The target is a low-complexity protein from Cyanophyceae.

Target sequence: MAMNKKQLLRSYATGERKFVGIKLSEFDLYGINLCGADLSDIKLEEFDLARAILRGVILRNAKLTDSCLDSADLTGADFRGANLRWSSFNCANLTEADLREATFESNSFYKASLIGANLQGVNLRDANLQEANLSGANLEGAILTKVTFDNTIMPDGSIRTEND

Starting binder sequence: DIEDDLREALNNLQSQLEESENKEVANEHVDELEQIKSEFEEAEEEEYAELHMRAFKLERRFLKKLAE

Modelled complex:
């Protein structure tokens, strides 16, 4: 059953945080504040979530294909199993986000903070990591083929400017 | 703010279209970009969020077409 943005925000304002598997009828969620919400299994393909305030949200198995999350605050978000193909995270704050098992394809993390993010085993082929901050991030087993690095802070704190 | 985000999105997309090696695909997207820019020039603040979404979707369609 599809909800509109007003219904969603009204429910959130009453203290509701569980929005598992919902469908939204509107694609413009620019600047929405859903901190701490459980958005597991949500379908947000082709949504505009730029500047959304989503600290601590649960997005397990969410479908976020082709979505804009530029400048969103995703601190501590749980993206495990999410489909993030073709999504943009330019200038997003993904500090301490859990991205294990998420699916990526040609994503941009330009100027994103990935400080302490868990990217273990993920495939970041063709991703843009220019000016991203990966300090303390876990990249064990990650595939970094054709990743763009330019002034990128790597997990150990070093700065990498060389592309493959 | 949303107005600055929209302006930056449109500028970035214009640069991508102008710099593209695939001129046929780039040219397929120029008219819609110009339409969004024209609407932005006359838009009220309440209209910026919709235009921002349109710009993002245009960019994504362009990039997917290039990947084909």
């Amino acid at each position: 059953m599809a909800m509109n943005k007003k219904q969603l925000l009204r429910s959130y304002a009453t203290g509701e945080r569980k929005f598992v598997g919902i469908k939204l009828s509107e694609f413009d969620l620019y600047g929405i504040n859903l901190c701490g919400a459980d958005l597991s299994d949500i379908k947000l393909e082709e949504f505009d979530l730029a500047r959304a305030i989503l600290r601590g949200v649960i997005l397990r198995n969410a479908k976020l294909t082709d979505s804009c999350l530029d400048s969103a605050d995703l601190t501590g978000a749980d993206f495990r199993g999410a489909n993030l193909r073709w999504s943009s995270f330019n200038c997003a704050n993904l500090t301490e986000a859990d991205l294990r098992e998420a699916t990526f394809e040609s994503n941009s993390f330009y100027k994103a903070s990935l400080i302490g993010a868990n990217l273990q085993g993920v495939n970041l082929r063709d991703a843009n990591l220019q000016e991203a901050n990966l300090s303390g991030a876990n990249l064990e087993g990650a595939i970094l083929t054709k990743v763009t690095f330019d002034n990128t802070i790597m997990p150990d704190g070093s700065i990498r400017t060389e592309n493959d | 703010d949303i107005e600055d985000d929209l302006r930056e999105a449109l500028n970035n997309l214009q640069s991508q279209l102008e710099e593209s090696e695939n001129k046929e695909v780039a040219n397929e997207h120029v008219d819609e970009l110009e339409q969004i820019k024209s609407e932005f020039e006359e838009a009220e603040e309440e209209e910026y969020a919709e235009l921002h979404m349109r710009a993002f979707k245009l960019e994504r369609r362009f990039l997917k077409k290039l990947a084909e």

Every structure and binding effect described here is computed, and none has been measured.

## Ala67 to Ile

Binder Ala67, in the third helix, makes no steady contact with the target. What happens if it becomes the larger, hydrophobic Ile?

Result: The swap is predicted to be roughly neutral and is not kept. Ile67 rests against target Trp86, and binder Arg60 gains a hydrogen bond to that residue's backbone, but these additions apparently count for little.

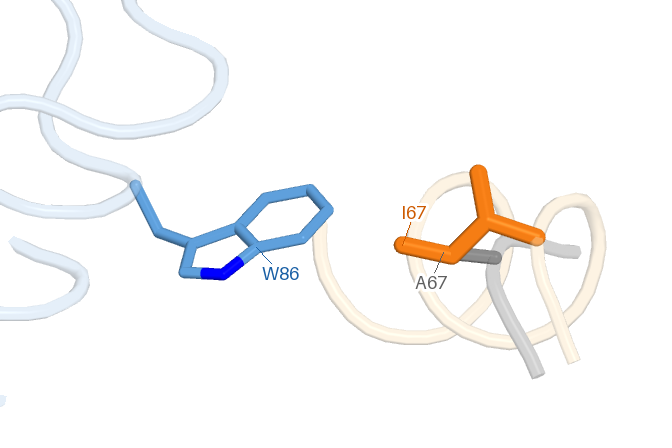
Ala67 to Ile beside target Trp86, with the old side chain gray, the new one orange and target residues blue. The close-ups each come from a single predicted structure, whose polar contacts are dashed; the text goes by what most predictions agree on, which may be fewer bonds.

## Asp5 to Gln

In the binder's first helix, Asp5 hydrogen-bonds to target Tyr30 and lies against target Arg51, forming a salt bridge. How does uncharged Gln fare here?

Result: The modelled interaction gets weaker. The mutant cannot be placed reliably, so its contacts are unknown. Gln cannot form the salt bridge, which may be part of the cost.

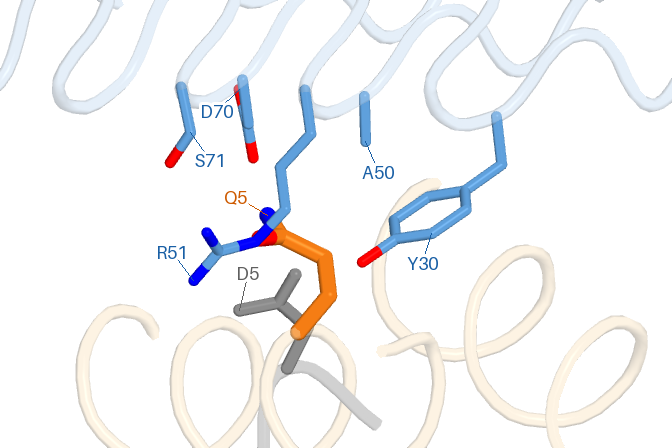
Asp5 to Gln, with target Tyr30, Ala50 and Arg51.

## His52 to Tyr

Binder His52, in the third helix, touches target Tyr30 and hydrogen-bonds to target Asp48. What does a longer aromatic side chain, Tyr, do?

Result: This swap is predicted to be strongly deleterious. No dependable binding arrangement emerges, though one possibility is that Tyr cannot reproduce the geometry of the bond to Asp48.

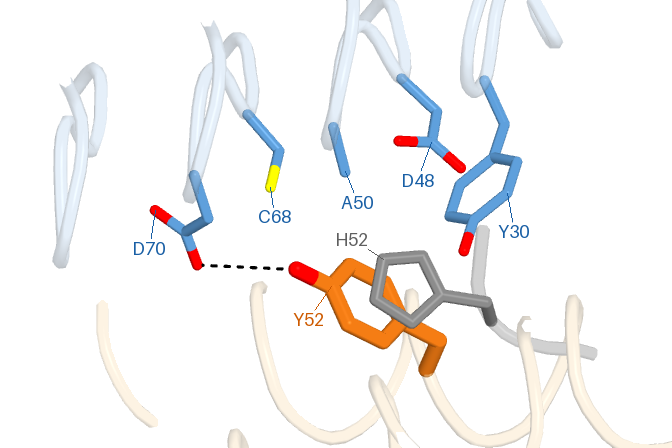
His52 to Tyr, with target Tyr30, Asp48 and Cys68.

## Asp1 to Pro

Asp1, at the binder's loop-like tip, only grazes target Tyr30 and Arg51. Does changing it to rigid Pro matter?

Result: The modelled interaction is about unchanged, and the starting design stays. Pro1 still brushes Tyr30, while binder Arg60 gains a hydrogen bond to the backbone of target Trp86. So peripheral a side chain probably contributes little.

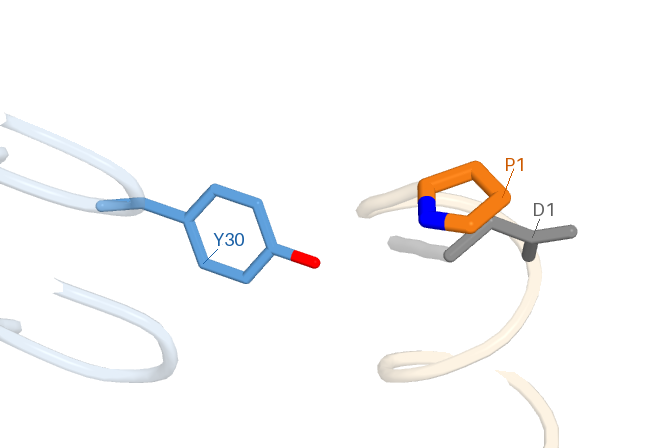
Asp1 to Pro, next to target Tyr30.

## Ala67 to Lys

Binder Ala67 still has no steady partner on the target. What if it becomes long, positively charged Lys?

Result: The modelled interaction gets much stronger, making this the best design so far. Lys67 lies along target Trp86, forms a salt bridge with target Glu105 and hydrogen-bonds to target Ser106. Ile also reached Trp86, so the gain likely comes from the charged tip finding polar partners.

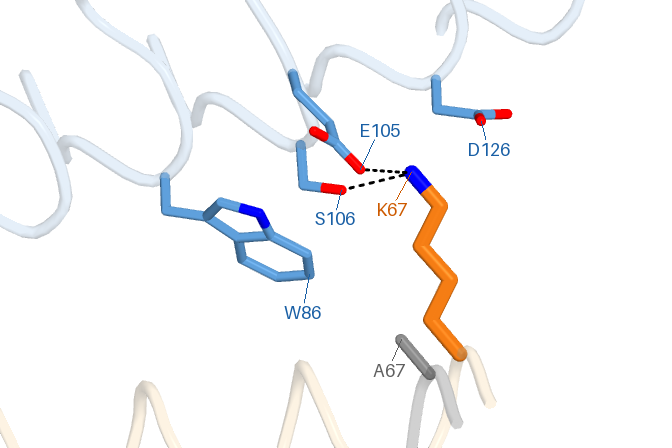
Ala67 to Lys, with target Trp86, Glu105, Ser106 and Asp126.

## Phe56 to Trp

In the design carrying Lys67, binder Phe56 sits midway along the third helix against target Asp66, Ser67, Cys68 and Ser88. How does the larger ring system of Trp fare?

Result: A large weakening is predicted. Trp56 keeps most of those neighbors and hydrogen-bonds to the Asp66 backbone, but binder Lys67 loses its salt bridge to target Glu105. The extra bulk may nudge the helix out of position.

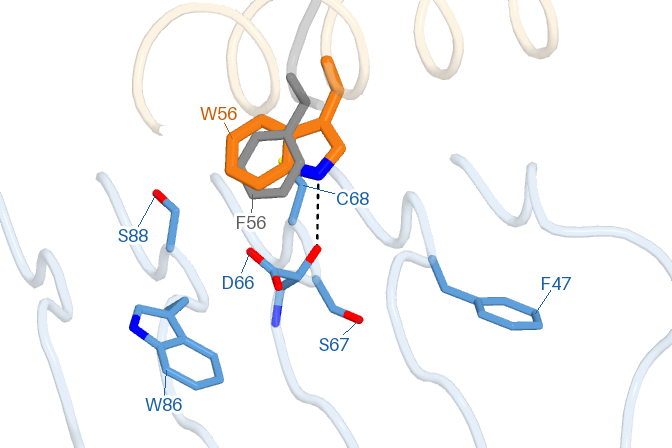
Phe56 to Trp, with target Asp66, Ser67, Cys68 and Ser88.

## Phe56 to Met

What if binder Phe56, with its ring against target Asp66, Ser67, Cys68 and Ser88, becomes flexible Met?

Result: The modelled interaction gets much weaker. Met56 touches target Asp48 and Cys68 but leaves the other neighbors, and the bridge from binder Lys67 to target Glu105 disappears. A slender chain probably cannot cover this patch as a flat ring does.

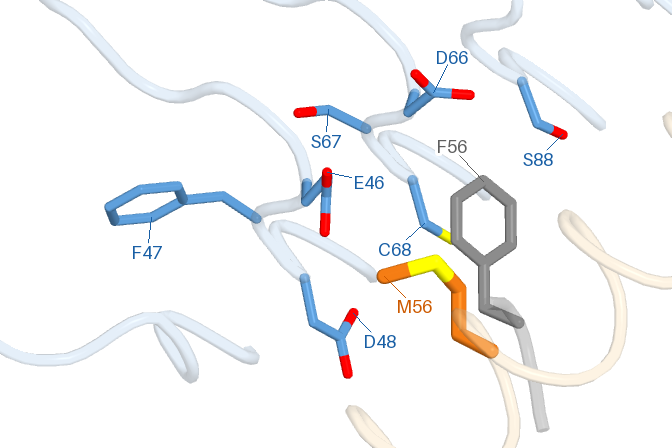
Phe56 to Met, with target Asp48, Asp66, Ser67, Cys68 and Ser88.

## His52 to Tyr, with Lys67 present

In the best design so far, binder His52 hydrogen-bonds to target Asp48. What does Tyr do in this setting?

Result: Again the swap is predicted to be strongly deleterious. Tyr52 contacts target Cys68 and Asp70 instead of Asp48. Binder Glu8 reaches target Tyr110 and Lys111, while binder Ile2 and Asp5 lose their hydrogen bonds to target Tyr30. The longer ring seems to displace the first helix, and the new contacts do not compensate.

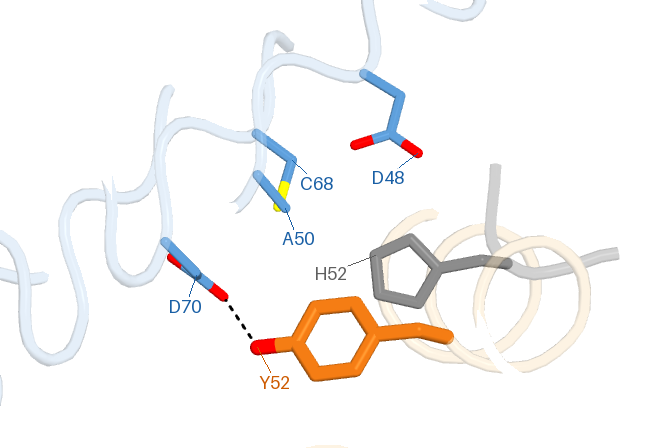
His52 to Tyr, with target Asp48, Cys68 and Asp70.

## Met53 to Gly

Binder Met53, in the third helix, nestles against target Phe27 and Asp48. What follows if Gly removes its side chain?

Result: The modelled interaction gets weaker. The Gly53 backbone hydrogen-bonds to Asp48, but the Phe27 contact is gone, and binder Phe56 trades target Asp66 and Ser88 for Phe47 and Asp48. Met probably fills a space that helps keep the helix seated.

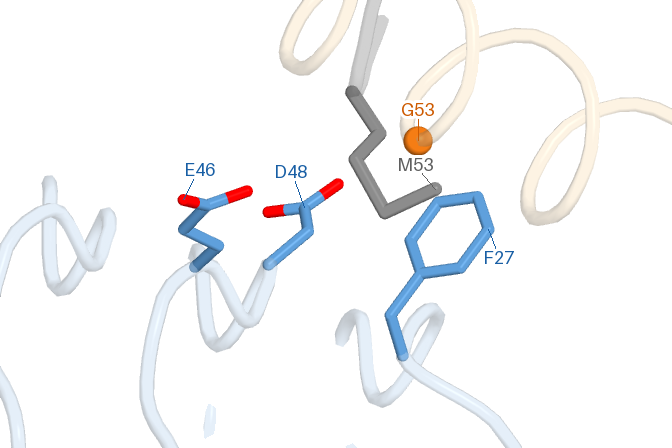
Met53 to Gly, with target Phe27, Glu46 and Asp48.

## Asp5 to Glu

Binder Asp5 touches target Tyr30 and Arg51, with a hydrogen bond to the first and a salt bridge to the second. How does Glu, equally charged but longer, compare?

Result: This mutant is predicted to bind more weakly. Glu5 keeps the salt bridge and still touches Tyr30, but loses the hydrogen bond. Since Gln also fared worse, the site seems to need the short reach of Asp, and charge alone is not enough.

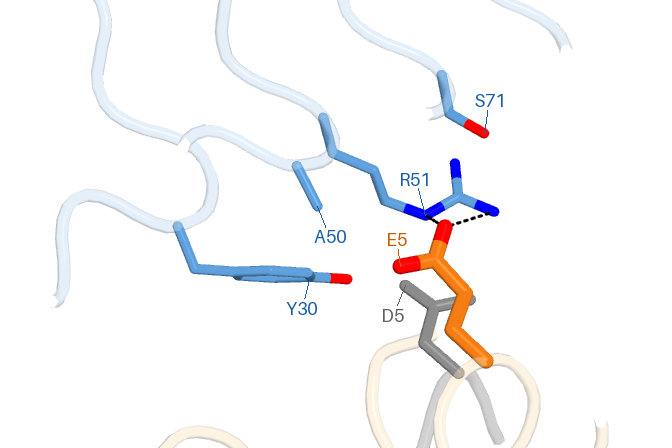
Asp5 to Glu, with target Tyr30 and Arg51.

## Phe56 to Tyr

Binder Phe56 covers target Asp66, Ser67, Cys68 and Ser88. What does adding a hydroxyl, making it Tyr, do?

Result: The predicted effect is strongly deleterious. Tyr56 hydrogen-bonds to the backbones of Ser67 and Cys68, but binder Lys57 and Lys67 lose their salt bridges to target Glu46 and Glu105, respectively. Accommodating the hydroxyl may shift the helix at their expense.

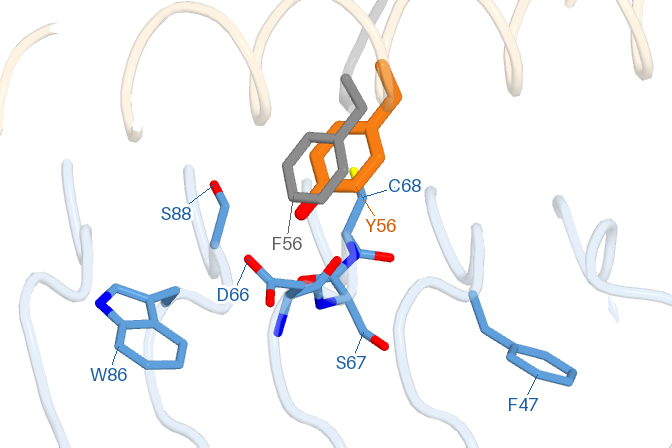
Phe56 to Tyr, with target Asp66, Ser67, Cys68 and Ser88.

## Phe56 to Ile

How does branched, hydrophobic Ile fare in place of binder Phe56 against target Asp66, Ser67, Cys68 and Ser88?

Result: The modelled interaction gets far weaker, and the mutant's placement is too uncertain to read contacts from. Together with Trp, Met and Tyr, this suggests that the site selects for the particular size and shape of Phe.

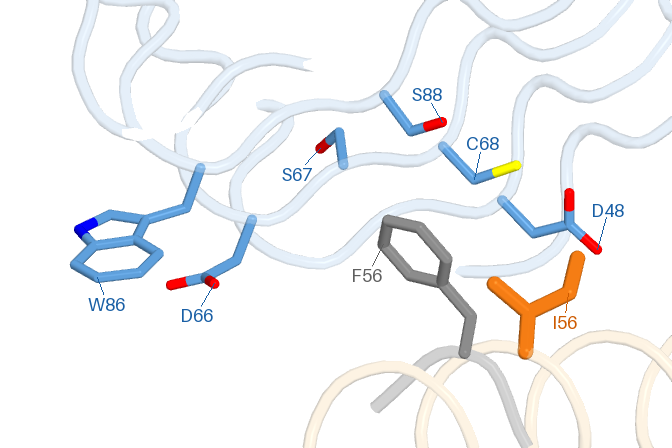
Phe56 to Ile, with target Asp66, Ser67, Cys68 and Ser88.

## Arg60 to Lys

Binder Arg60, in the third helix, now only skims target Asp66, Trp86, Ser87 and Ser88. What happens with Lys, which has the same charge?

Result: The swap is predicted to be deleterious. Lys60 settles against Asp66 and Trp86 and hydrogen-bonds to the Trp86 backbone, yet the salt bridges from binder Lys57 and Lys67 to target Glu46 and Glu105 vanish. A closer local fit may disturb more valuable contacts on either side.

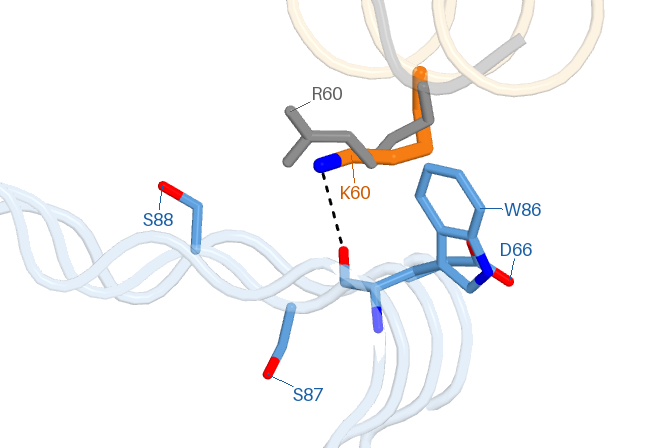
Arg60 to Lys, with target Asp66, Trp86, Ser87 and Ser88.

## Leu63 to Ile

Binder Leu63, further along the third helix, makes glancing contact with target Trp86. Does its isomer Ile behave differently?

Result: The modelled interaction gets weaker. Ile63 also just grazes Trp86, but binder Lys57 and Lys67 again lose their bridges to target Glu46 and Glu105. Ile branches nearer the backbone, which might alter how the helix sits.

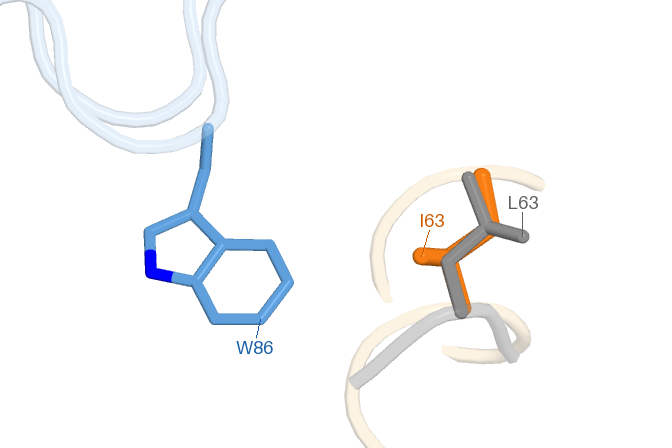
Leu63 to Ile, beside target Trp86.

## Arg61 to Lys

Binder Arg61, also in the third helix, has no lasting contact with the target. What does Lys do here?

Result: The swap is predicted to be beneficial and joins Lys67 in the best design so far. Lys61 has no steady partner either, so the contacts do not explain the gain.

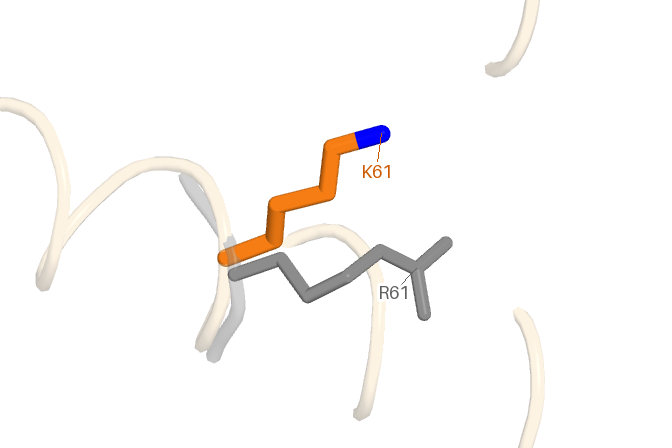
Arg61 to Lys, with no target residue close enough to be drawn.

## Glu50 to Val

Binder Glu50, early in the third helix, lightly brushes target Phe27. What if it becomes small, nonpolar Val?

Result: The modelled interaction gets stronger, and Val50 is carried forward with Lys61 and Lys67. It packs against Phe27, whose ring probably suits a hydrophobic neighbor better than a carboxylate.

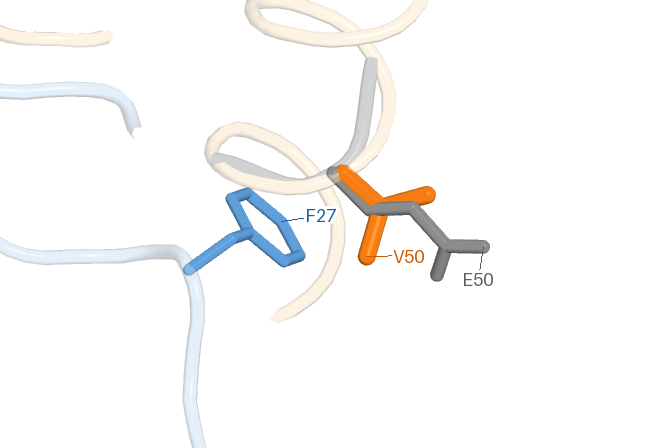
Glu50 to Val, beside target Phe27.

## Lys57 to Gly

Binder Lys57, in the third helix, lies against target Glu46 and forms a salt bridge with it. How does the design fare with Gly instead?

Result: A much weaker interaction is predicted. Gly57 makes no steady contact, and binder Ala49, Val50 and Lys67 lose their packing against target Asp28, Phe27 and Trp86, respectively. Losing the bridge likely removes an anchor, and Gly may also loosen the helix.

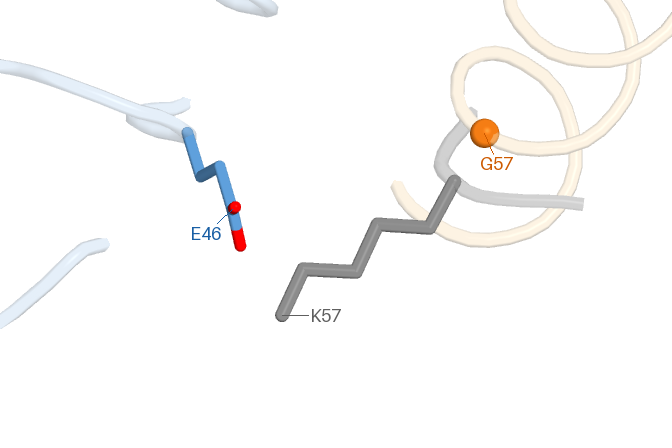
Lys57 to Gly, next to target Glu46.

## Met53 to Phe

Binder Met53 now fits among target Phe27, Glu46, Phe47 and Asp48. What does a rigid Phe ring do there?

Result: The swap is predicted to be strongly deleterious. Phe53 keeps Phe27 and Asp48 but loses the other neighbors, while binder Val50 parts from Phe27 and binder Phe56 from target Ser88. With Gly also unfavorable, this space seems to need a side chain that both fills it and bends to fit.

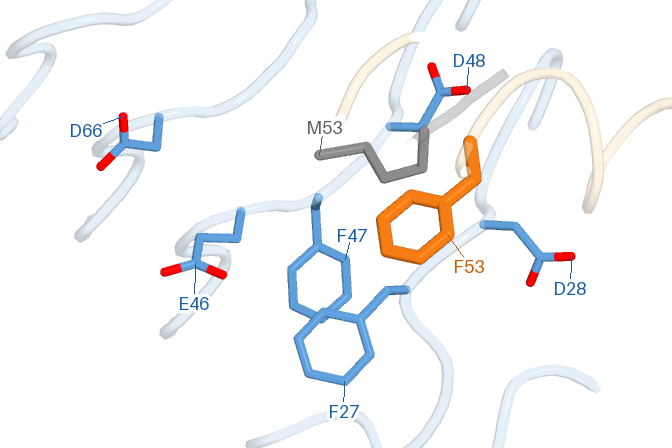
Met53 to Phe, with target Phe27, Glu46, Phe47 and Asp48.

## Lys57 to Glu

Binder Lys57 pairs with target Glu46 through packing and a salt bridge. What happens when Glu reverses its charge?

Result: The modelled interaction gets far weaker. Glu57 finds no steady partner and the binder shifts, with Asp1, Ile2 and Asp5 losing their hydrogen bonds to target Tyr30. As with Gly, the missing bridge is a likely cause, here perhaps compounded by repulsion from Glu46.

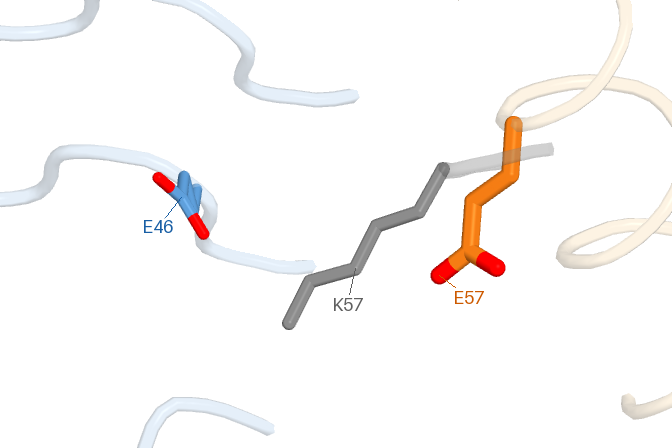
Lys57 to Glu, next to target Glu46.

## What the target wants

The best design overall carries Glu50 to Val, Arg61 to Lys and Ala67 to Lys. It is predicted to bind much more strongly than the start, with a confidently modelled interface.

Final binder sequence: DIEDDLREALNNLQSQLEESENKEVANEHVDELEQIKSEFEEAEEEEYAVLHMRAFKLERKFLKKLKE

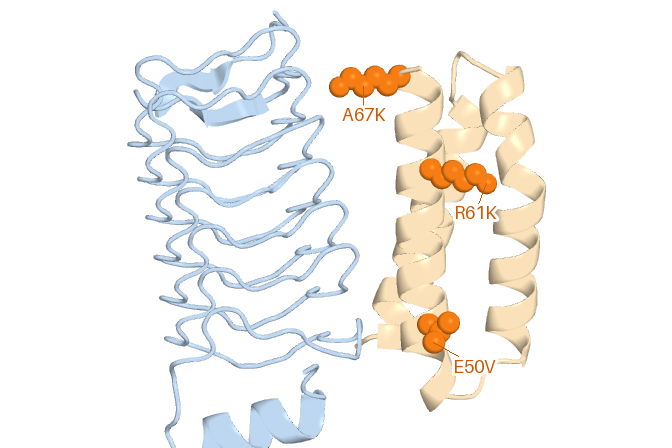
The final complex, with the target pale blue, the binder pale orange and the side chains that differ from the start as orange spheres.

The predictions favor a binder whose third helix lays positive charges along the target's acidic loops. Binder Lys57 pairs with target Glu46, and binder Lys64 with target Asp66. Binder Lys67 reaches target Glu105, Ser106 and, in the final model, Asp126. Target Trp86 supports the long side chains of binder Arg60, Lys64 and Lys67. Lys is also favored at binder position 61, for reasons the contacts leave open.

Elsewhere the predictions favor precise shapes. On the binder, these are a small hydrophobic Val50 and a flexible Met53 against target Phe27, Phe56 over target Asp66 to Cys68 and Ser88, and His52 bonding to target Asp48. In the first helix, short, acidic Asp5 holds target Tyr30 and Arg51, while Ile2 also grips Tyr30.

They disfavor removing or reversing the charge at binder position 57, emptying or stiffening position 53, lengthening the side chain at 5 or 52, and every tested replacement of Phe56. Even conservative swaps at 60 and 63 are predicted to weaken binding, and a new local contact is a poor trade when established salt bridges are lost with it.